Engineer: The target is a CUB domain of human CUB and sushi domain-containing protein 1.

Target sequence: CGGTLRGTSSSISSPHFPSEYENNADCTWTILAEPGDTIALVFTDFQLEEGYDFLEISGTEAPSIWLTGMNLPSPVISSKNWLRLHFTSDSNHRRKGFNAQFQVK

Starting minibinder: QLLEAFAFLVKNGELILKGDADEDKAYRFFKRILKKSPEERKSAAAQILGYEGDLDVDAIKKFVEDYEAQ

In silico complex, binder last:
Amino acid sequence: CGGTLRGTSSSISSPHFPSEYENNADCTWTILAEPGDTIALVFTDFQLEEGYDFLEISGTEAPSIWLTGMNLPSPVISSKNWLRLHFTSDSNHRRKGFNAQFQVK
Amino acid sequence: QLLEAFAFLVKNGELILKGDADEDKAYRFFKRILKKSPEERKSAAAQILGYEGDLDVDAIKKFVEDYEAQ
Repeated sequence: CGGTLRGTSSSISSPHFPSEYENNADCTWTILAEPGDTIALVFTDFQLEEGYDFLEISGTEAPSIWLTGMNLPSPVISSKNWLRLHFTSDSNHRRKGFNAQFQVK
Repeated sequence: QLLEAFAFLVKNGELILKGDADEDKAYRFFKRILKKSPEERKSAAAQILGYEGDLDVDAIKKFVEDYEAQ
């Protein structure tokens, strides 16, 4: 799972989405655009086990964003020409996971 | 938003989990943030735990090491 994504738009999903993600997942996606571009990331589904499983997003103005739980996150706008998503799951608790779409601007 | 996954305190340089806090949850979170810069660690603790103080890195390291030694 994971890898570098270079297109103008695509989707990113947790493993097995829309089925439950696996235990002990450790996935990293890097969305890489051209210098001067930015990236918008919008979630269509988000269901992670609160406090055990996390999606960390880097590439914004502030320190990285940490997401967990069952609420659909707000859209994320990069301040750089890249975003990095780091998904981790623990040994037990599994949920549906997440699905997001990105668009290079 | 603030998510209070577990609560803790530091007393005499020792990190102590409060109440029925899940030790494995705390271990996994603390181990991950130890790899971050000081600013990133502070931000992660605020976002996940609602903790707004300075983090005692030595206490966190000891907690993580002790958990791994079990």

Analyst: All structures and effects on binding discussed here are computed, not measured.

Engineer: Imagine a mutant that differs from the start only by I33M, in the binder's first helix. How does its affinity compare?

Analyst: The starting design has no reliable placement on the target, so I33's contacts are unknown. Predicted affinity is lower, and isoleucine stays. The mutant cannot be placed reliably either, leaving the drop unexplained.

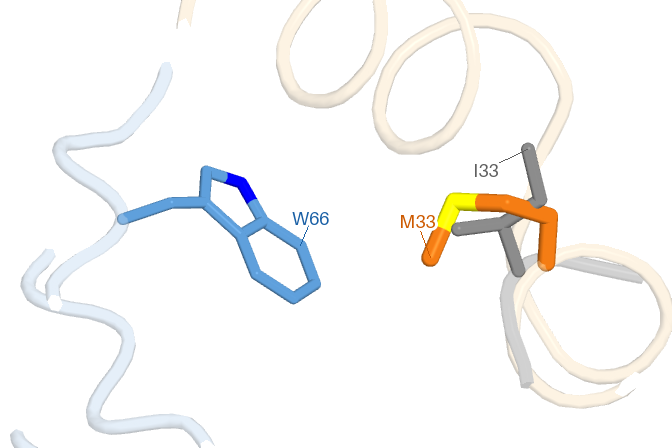
I33M near target W66, with the old binder overlaid on the new pose, the old side chain gray, the new orange and target residues blue. The close-ups each come from a single predicted structure, whose polar contacts are dashed; some don't hold up in repeat predictions, and the text doesn't count them.

Engineer: What does Q47F, in the binder's second helix, do to target engagement?

Analyst: Q47's partners are likewise unknown. Engagement is predicted to weaken, so glutamine stays. The binding geometry remains uncertain with the aromatic ring, and no contact explains the result.

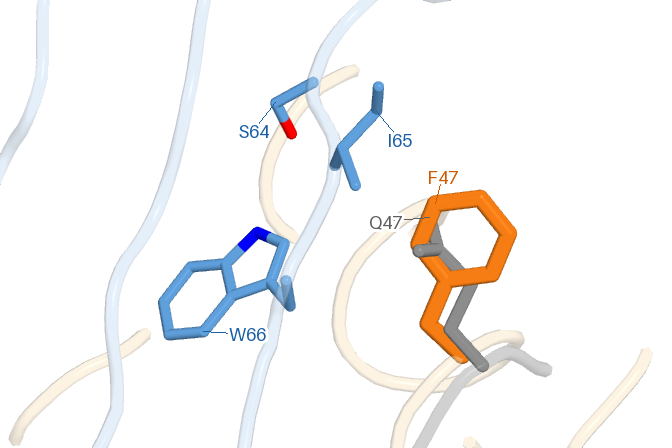
Q47F with target S64, I65 and W66.

Engineer: Should I prioritize L3A when choosing which binders to make?

Analyst: L3 sits in a loop near the binder's N-terminus, with no contacts that can be assigned. Yes, though predicted binding rises only slightly, and this becomes the best design so far. The binder now has a credible position, with A3 against target E50. A smaller side chain may fit more easily there.

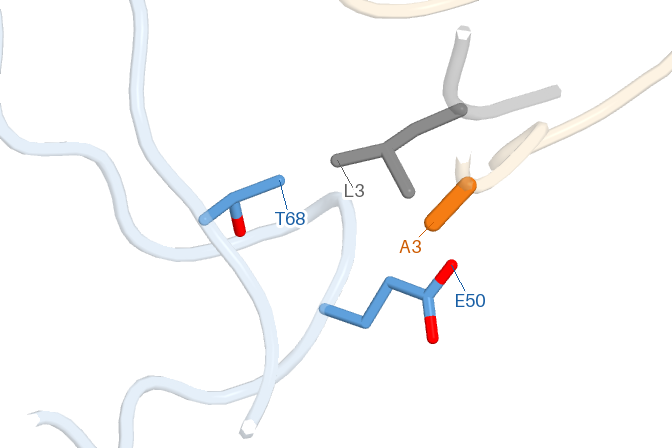
L3A with target E50 and T68.

Engineer: Does adding K36L make a stronger binder?

Analyst: K36, in a binder loop, forms a salt bridge with target E56. No, the mutant is predicted to be weaker, and lysine stays. The binder loses its defined placement, plausibly because leucine cannot pair with that negative charge.

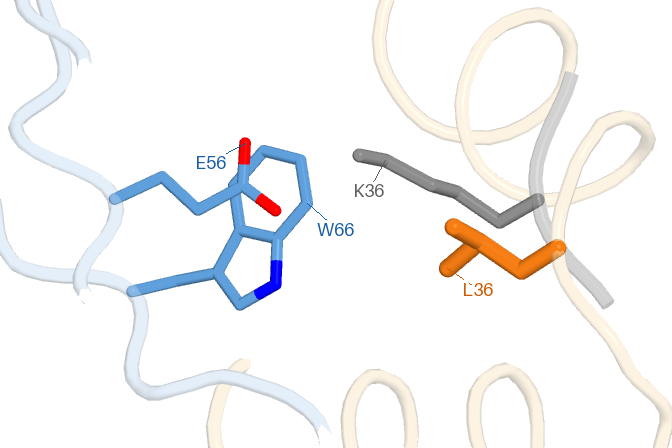
K36L with target E56 and W66.

Engineer: Are A5Y and R32L together likely to hurt the interaction?

Analyst: Binder loop residue A5 grazes target G51. R32, in the first helix, forms a salt bridge with target E56, lies against W66 and hydrogen-bonds to H86 and T88. Yes, the pair is predicted to hurt, so it is dropped. No dependable arrangement emerges. Tyrosine's bulk or the loss of arginine's polar contacts could be responsible, but this mutant cannot separate them.

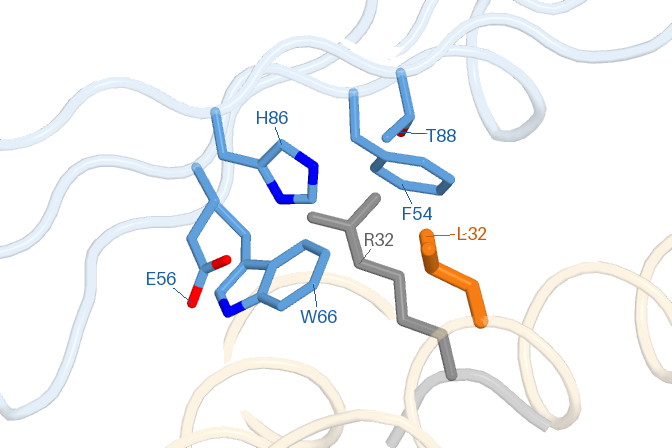
R32L with target F54, E56, W66, H86 and T88.

Engineer: Suppose the only change to the best design so far is R32H. How does affinity compare?

Analyst: This replaces the same arginine, which reaches target E56, W66, H86 and T88. Computed affinity is lower, and the substitution is discarded. The placement becomes uncertain. Histidine, shorter and mostly neutral, may give up the salt bridge without adding enough nonpolar contact in return.

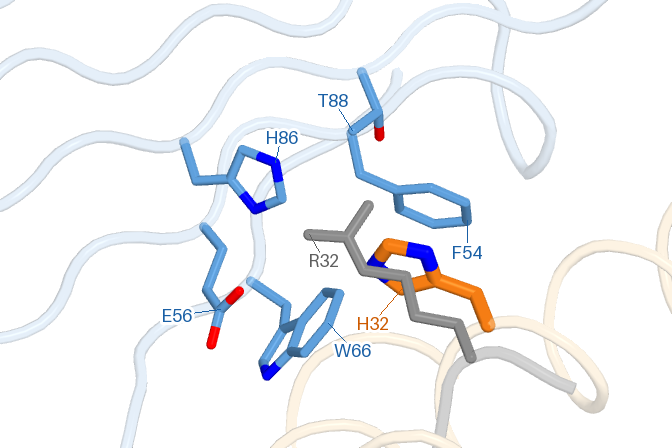
R32H with target F54, E56, W66, H86 and T88.

Engineer: What is the consequence of A44R for engagement?

Analyst: A44, in the binder's second helix, rests against target W66. Weaker engagement is expected, so alanine stays. The mutant has no trustworthy binding geometry, perhaps because a long, charged side chain crowds a spot that suits a methyl group.

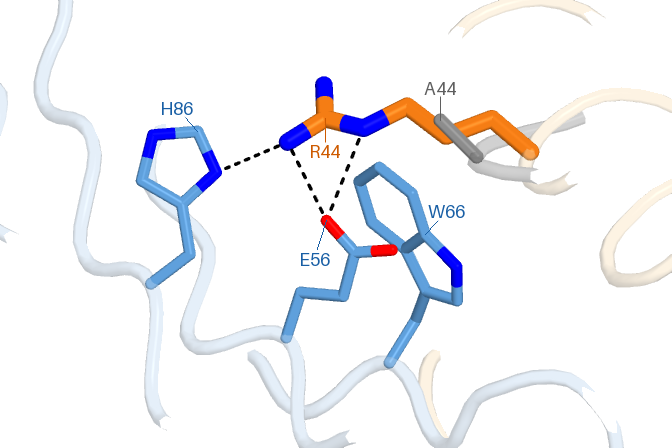
A44R with target E56, W66 and H86, the old binder overlaid on the new pose.

Engineer: Does K25A deserve priority?

Analyst: K25, in the binder's first helix, hydrogen-bonds to the backbone of target E50 and lies along G51 and Y52. Not particularly: predicted binding is about the same, and lysine stays. Alanine keeps only the Y52 contact. Elsewhere, binder A5 meets target G51, binder I48 meets target T68, and binder R28 gains a salt bridge with target D90. Binder A3 leaves target E50, and binder E40 loses a hydrogen bond to target S64. These shifts may cancel out.

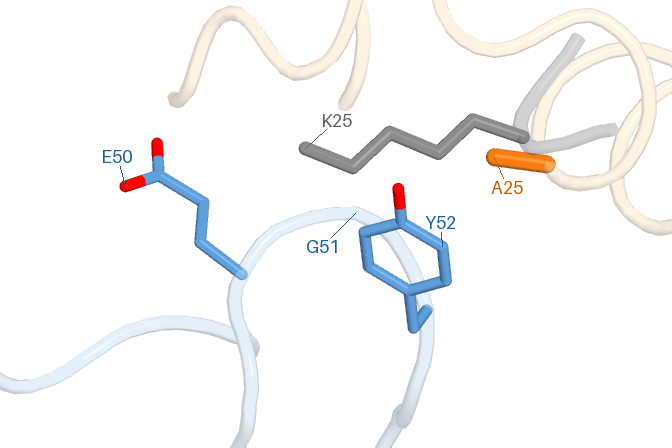
K25A with target E50, G51 and Y52.

Engineer: Is the E68D mutant a stronger binder?

Analyst: E68, in the binder's third helix, makes no lasting target contact. No, it is predicted to bind about as well, and glutamate stays. Aspartate also sits clear of the target, which probably explains the tie. Elsewhere, binder Q1 gains contacts with target L67 and S74, while binder F29 and Q47 lose packing against target W66 and binder R32 loses its hydrogen bond to target H86.

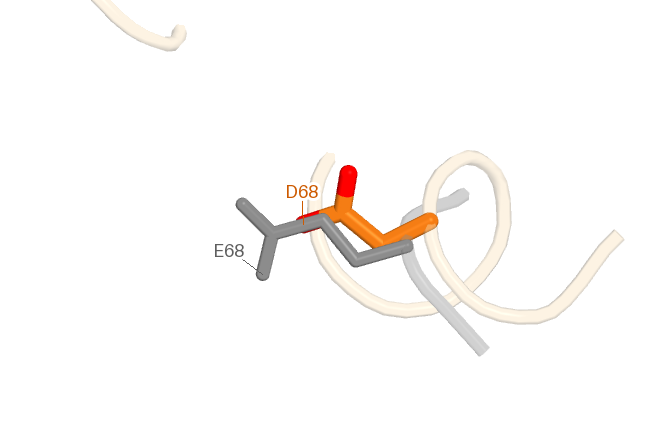
E68D, with no target residue close enough to be drawn.

Engineer: Is E40D likely to harm the interaction?

Analyst: E40, in the binder's second helix, touches target P63 and hydrogen-bonds to the backbone and side chain of S64, though it lies near the like-charged E56. Yes, harm is predicted, so glutamate stays. The binder's position becomes unreliable. Aspartate may keep the repulsion while falling short of the useful contacts.

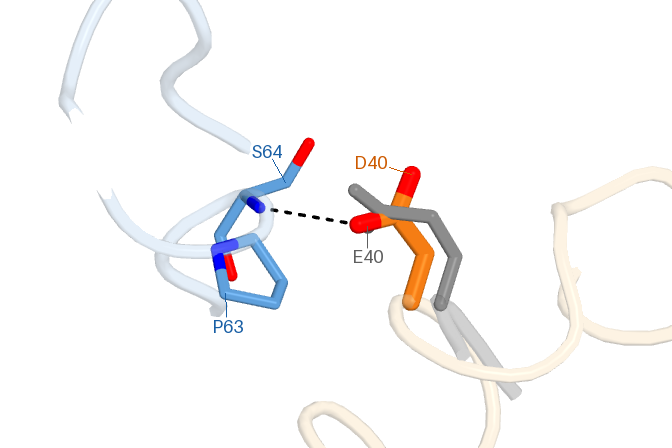
E40D with target P63 and S64.

Engineer: Picture the best design so far with both R32L and K35P. How does its affinity compare?

Analyst: Binder R32 contacts target E56, W66, H86 and T88, while K35, in the following loop, has no persistent partner. Predicted affinity is far higher, making this the best design so far. L32 nestles against target F54 and W66, and P35 stays off the target. Leucine plausibly suits those aromatic rings, while proline may stiffen the loop. Neither earns the credit alone, especially as R32L fares worse when paired with A5Y.

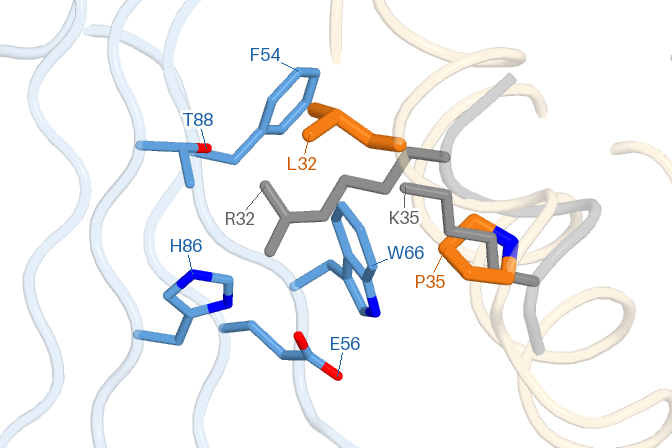
R32L and K35P with target F54, E56, W66, H86 and T88.

Engineer: How does adding R28I affect engagement?

Analyst: R28, in the binder's first helix, now hydrogen-bonds to the backbones of target Y52 and S89 and leans on Y52 and D90. Engagement is predicted to strengthen, and the substitution is carried forward. Isoleucine still touches Y52 and D90, without the hydrogen bonds. A compact, nonpolar side chain may cover the tyrosine while giving up less flexibility and hydration than arginine does.

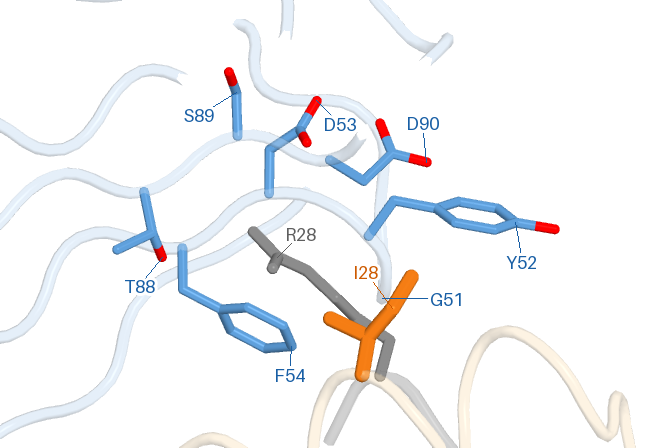
R28I with target residues including Y52, F54, S89 and D90.

Engineer: Should E40V go high on my list?

Analyst: Binder E40 still contacts target P63 and S64, close to E56. There is no particular reason, as modelled binding is about unchanged, and glutamate stays. Valine keeps the P63 contact, and relief from repulsion may offset the lost hydrogen bonds. Binder D24, I28 and S43 also gain contacts with target Y52, F54 and S64, respectively. Binder D22 loses its hydrogen bond to Y52, and binder F29 and Q47 lose packing against target W66.

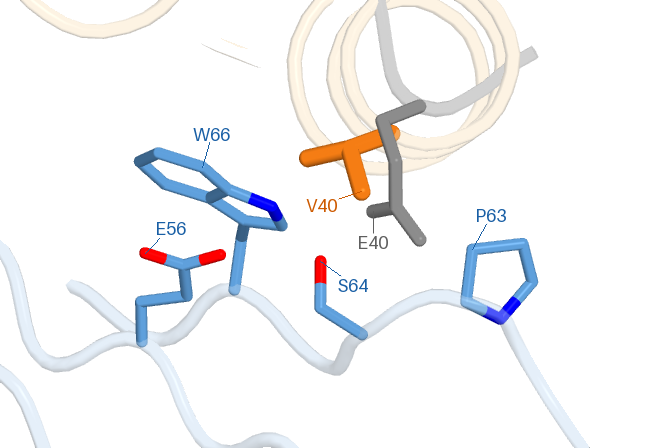
E40V with target E56, P63, S64 and W66.

Engineer: Is a mutant with E4Q and L32V a stronger binder?

Analyst: Binder loop residue E4 only brushes target E50, while binder L32 sits against target F54, W66 and T88. No, it is predicted to be far weaker, and both substitutions are dropped. The binder no longer settles into a clear position. Valine is shorter than leucine and less favorable in helices, so it may disrupt the packing, but E4Q could also contribute.

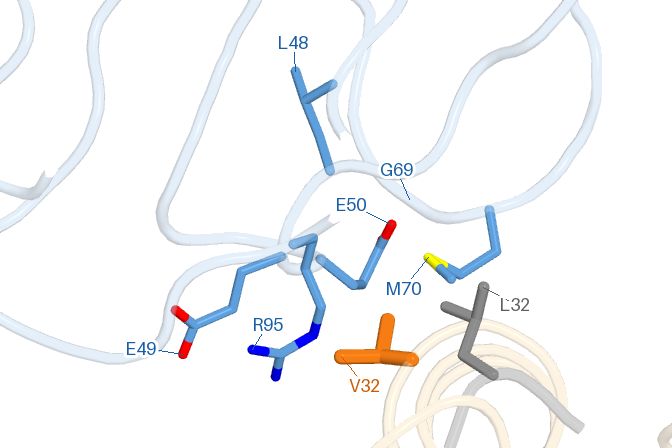
L32V with target L48, E49, E50, G69, M70 and R95, the old binder overlaid on the new pose.

Engineer: Would D24V hurt the interaction?

Analyst: D24, in the binder's first helix, makes only glancing contact with target Y52. No, the interaction is expected to stay about the same, and aspartate is retained. Valine lies more fully against Y52, but binder L32 loses contact with target T88, possibly an even trade.

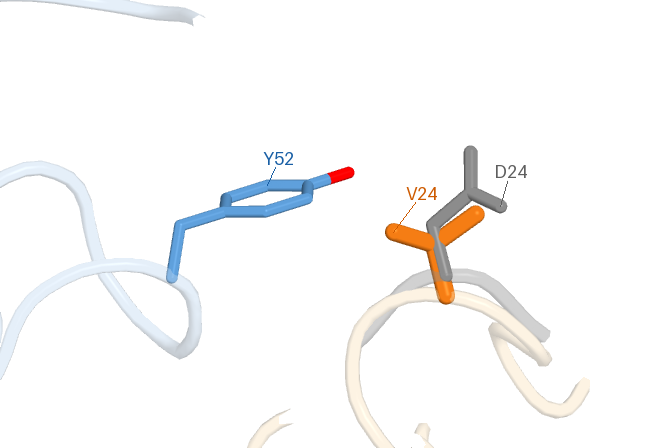
D24V with target Y52.

Engineer: Which design is best overall?

Analyst: The one carrying L3A, R28I, R32L and K35P. It is predicted to bind far better than the start, with moderate confidence in its interface.

Final sequence: QLAEAFAFLVKNGELILKGDADEDKAYIFFKLILPKSPEERKSAAAQILGYEGDLDVDAIKKFVEDYEAQ

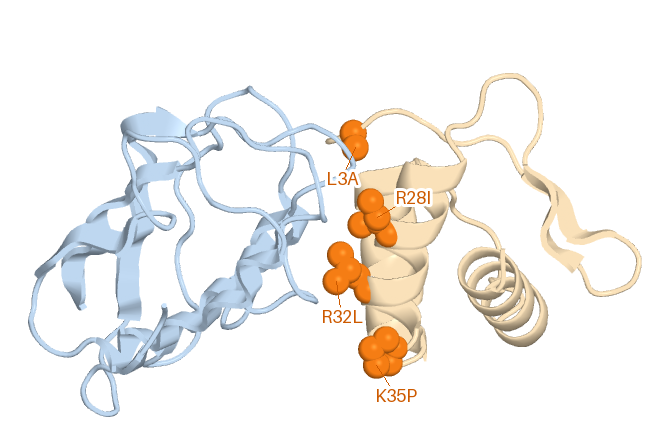
The final complex, with the target pale blue, the binder pale orange and side chains that differ from the start as orange spheres.

Engineer: What does this target want from a binder?

Analyst: The predictions favor nonpolar side chains over the target's aromatic residues. Binder F29, L32 and I48 cover target F54 and W66, with binder I33 and the small A44 also against W66. Beside target Y52, isoleucine is preferred to arginine at binder position 28. Leucine at 32 is supported together with proline at 35, and alanine at 3 helps slightly.

Around that core, the predictions favor keeping binder K36 paired with target E56. Hydrogen bonds link binder D22 to target Y52, binder K25 to the backbone of target E50, and binder Q47 to the backbones of target S64 and W66, although K25 is replaceable by alanine. Binder position 40 accepts glutamate or valine against target P63.

In the backgrounds tried, the predictions argue against leucine at binder position 36, arginine at 44, aspartate at 40, histidine at 32, methionine at 33 and phenylalanine at 47, as well as A5Y with R32L and E4Q with L32V. Added hydrophobicity appears to help only where the side chain fits.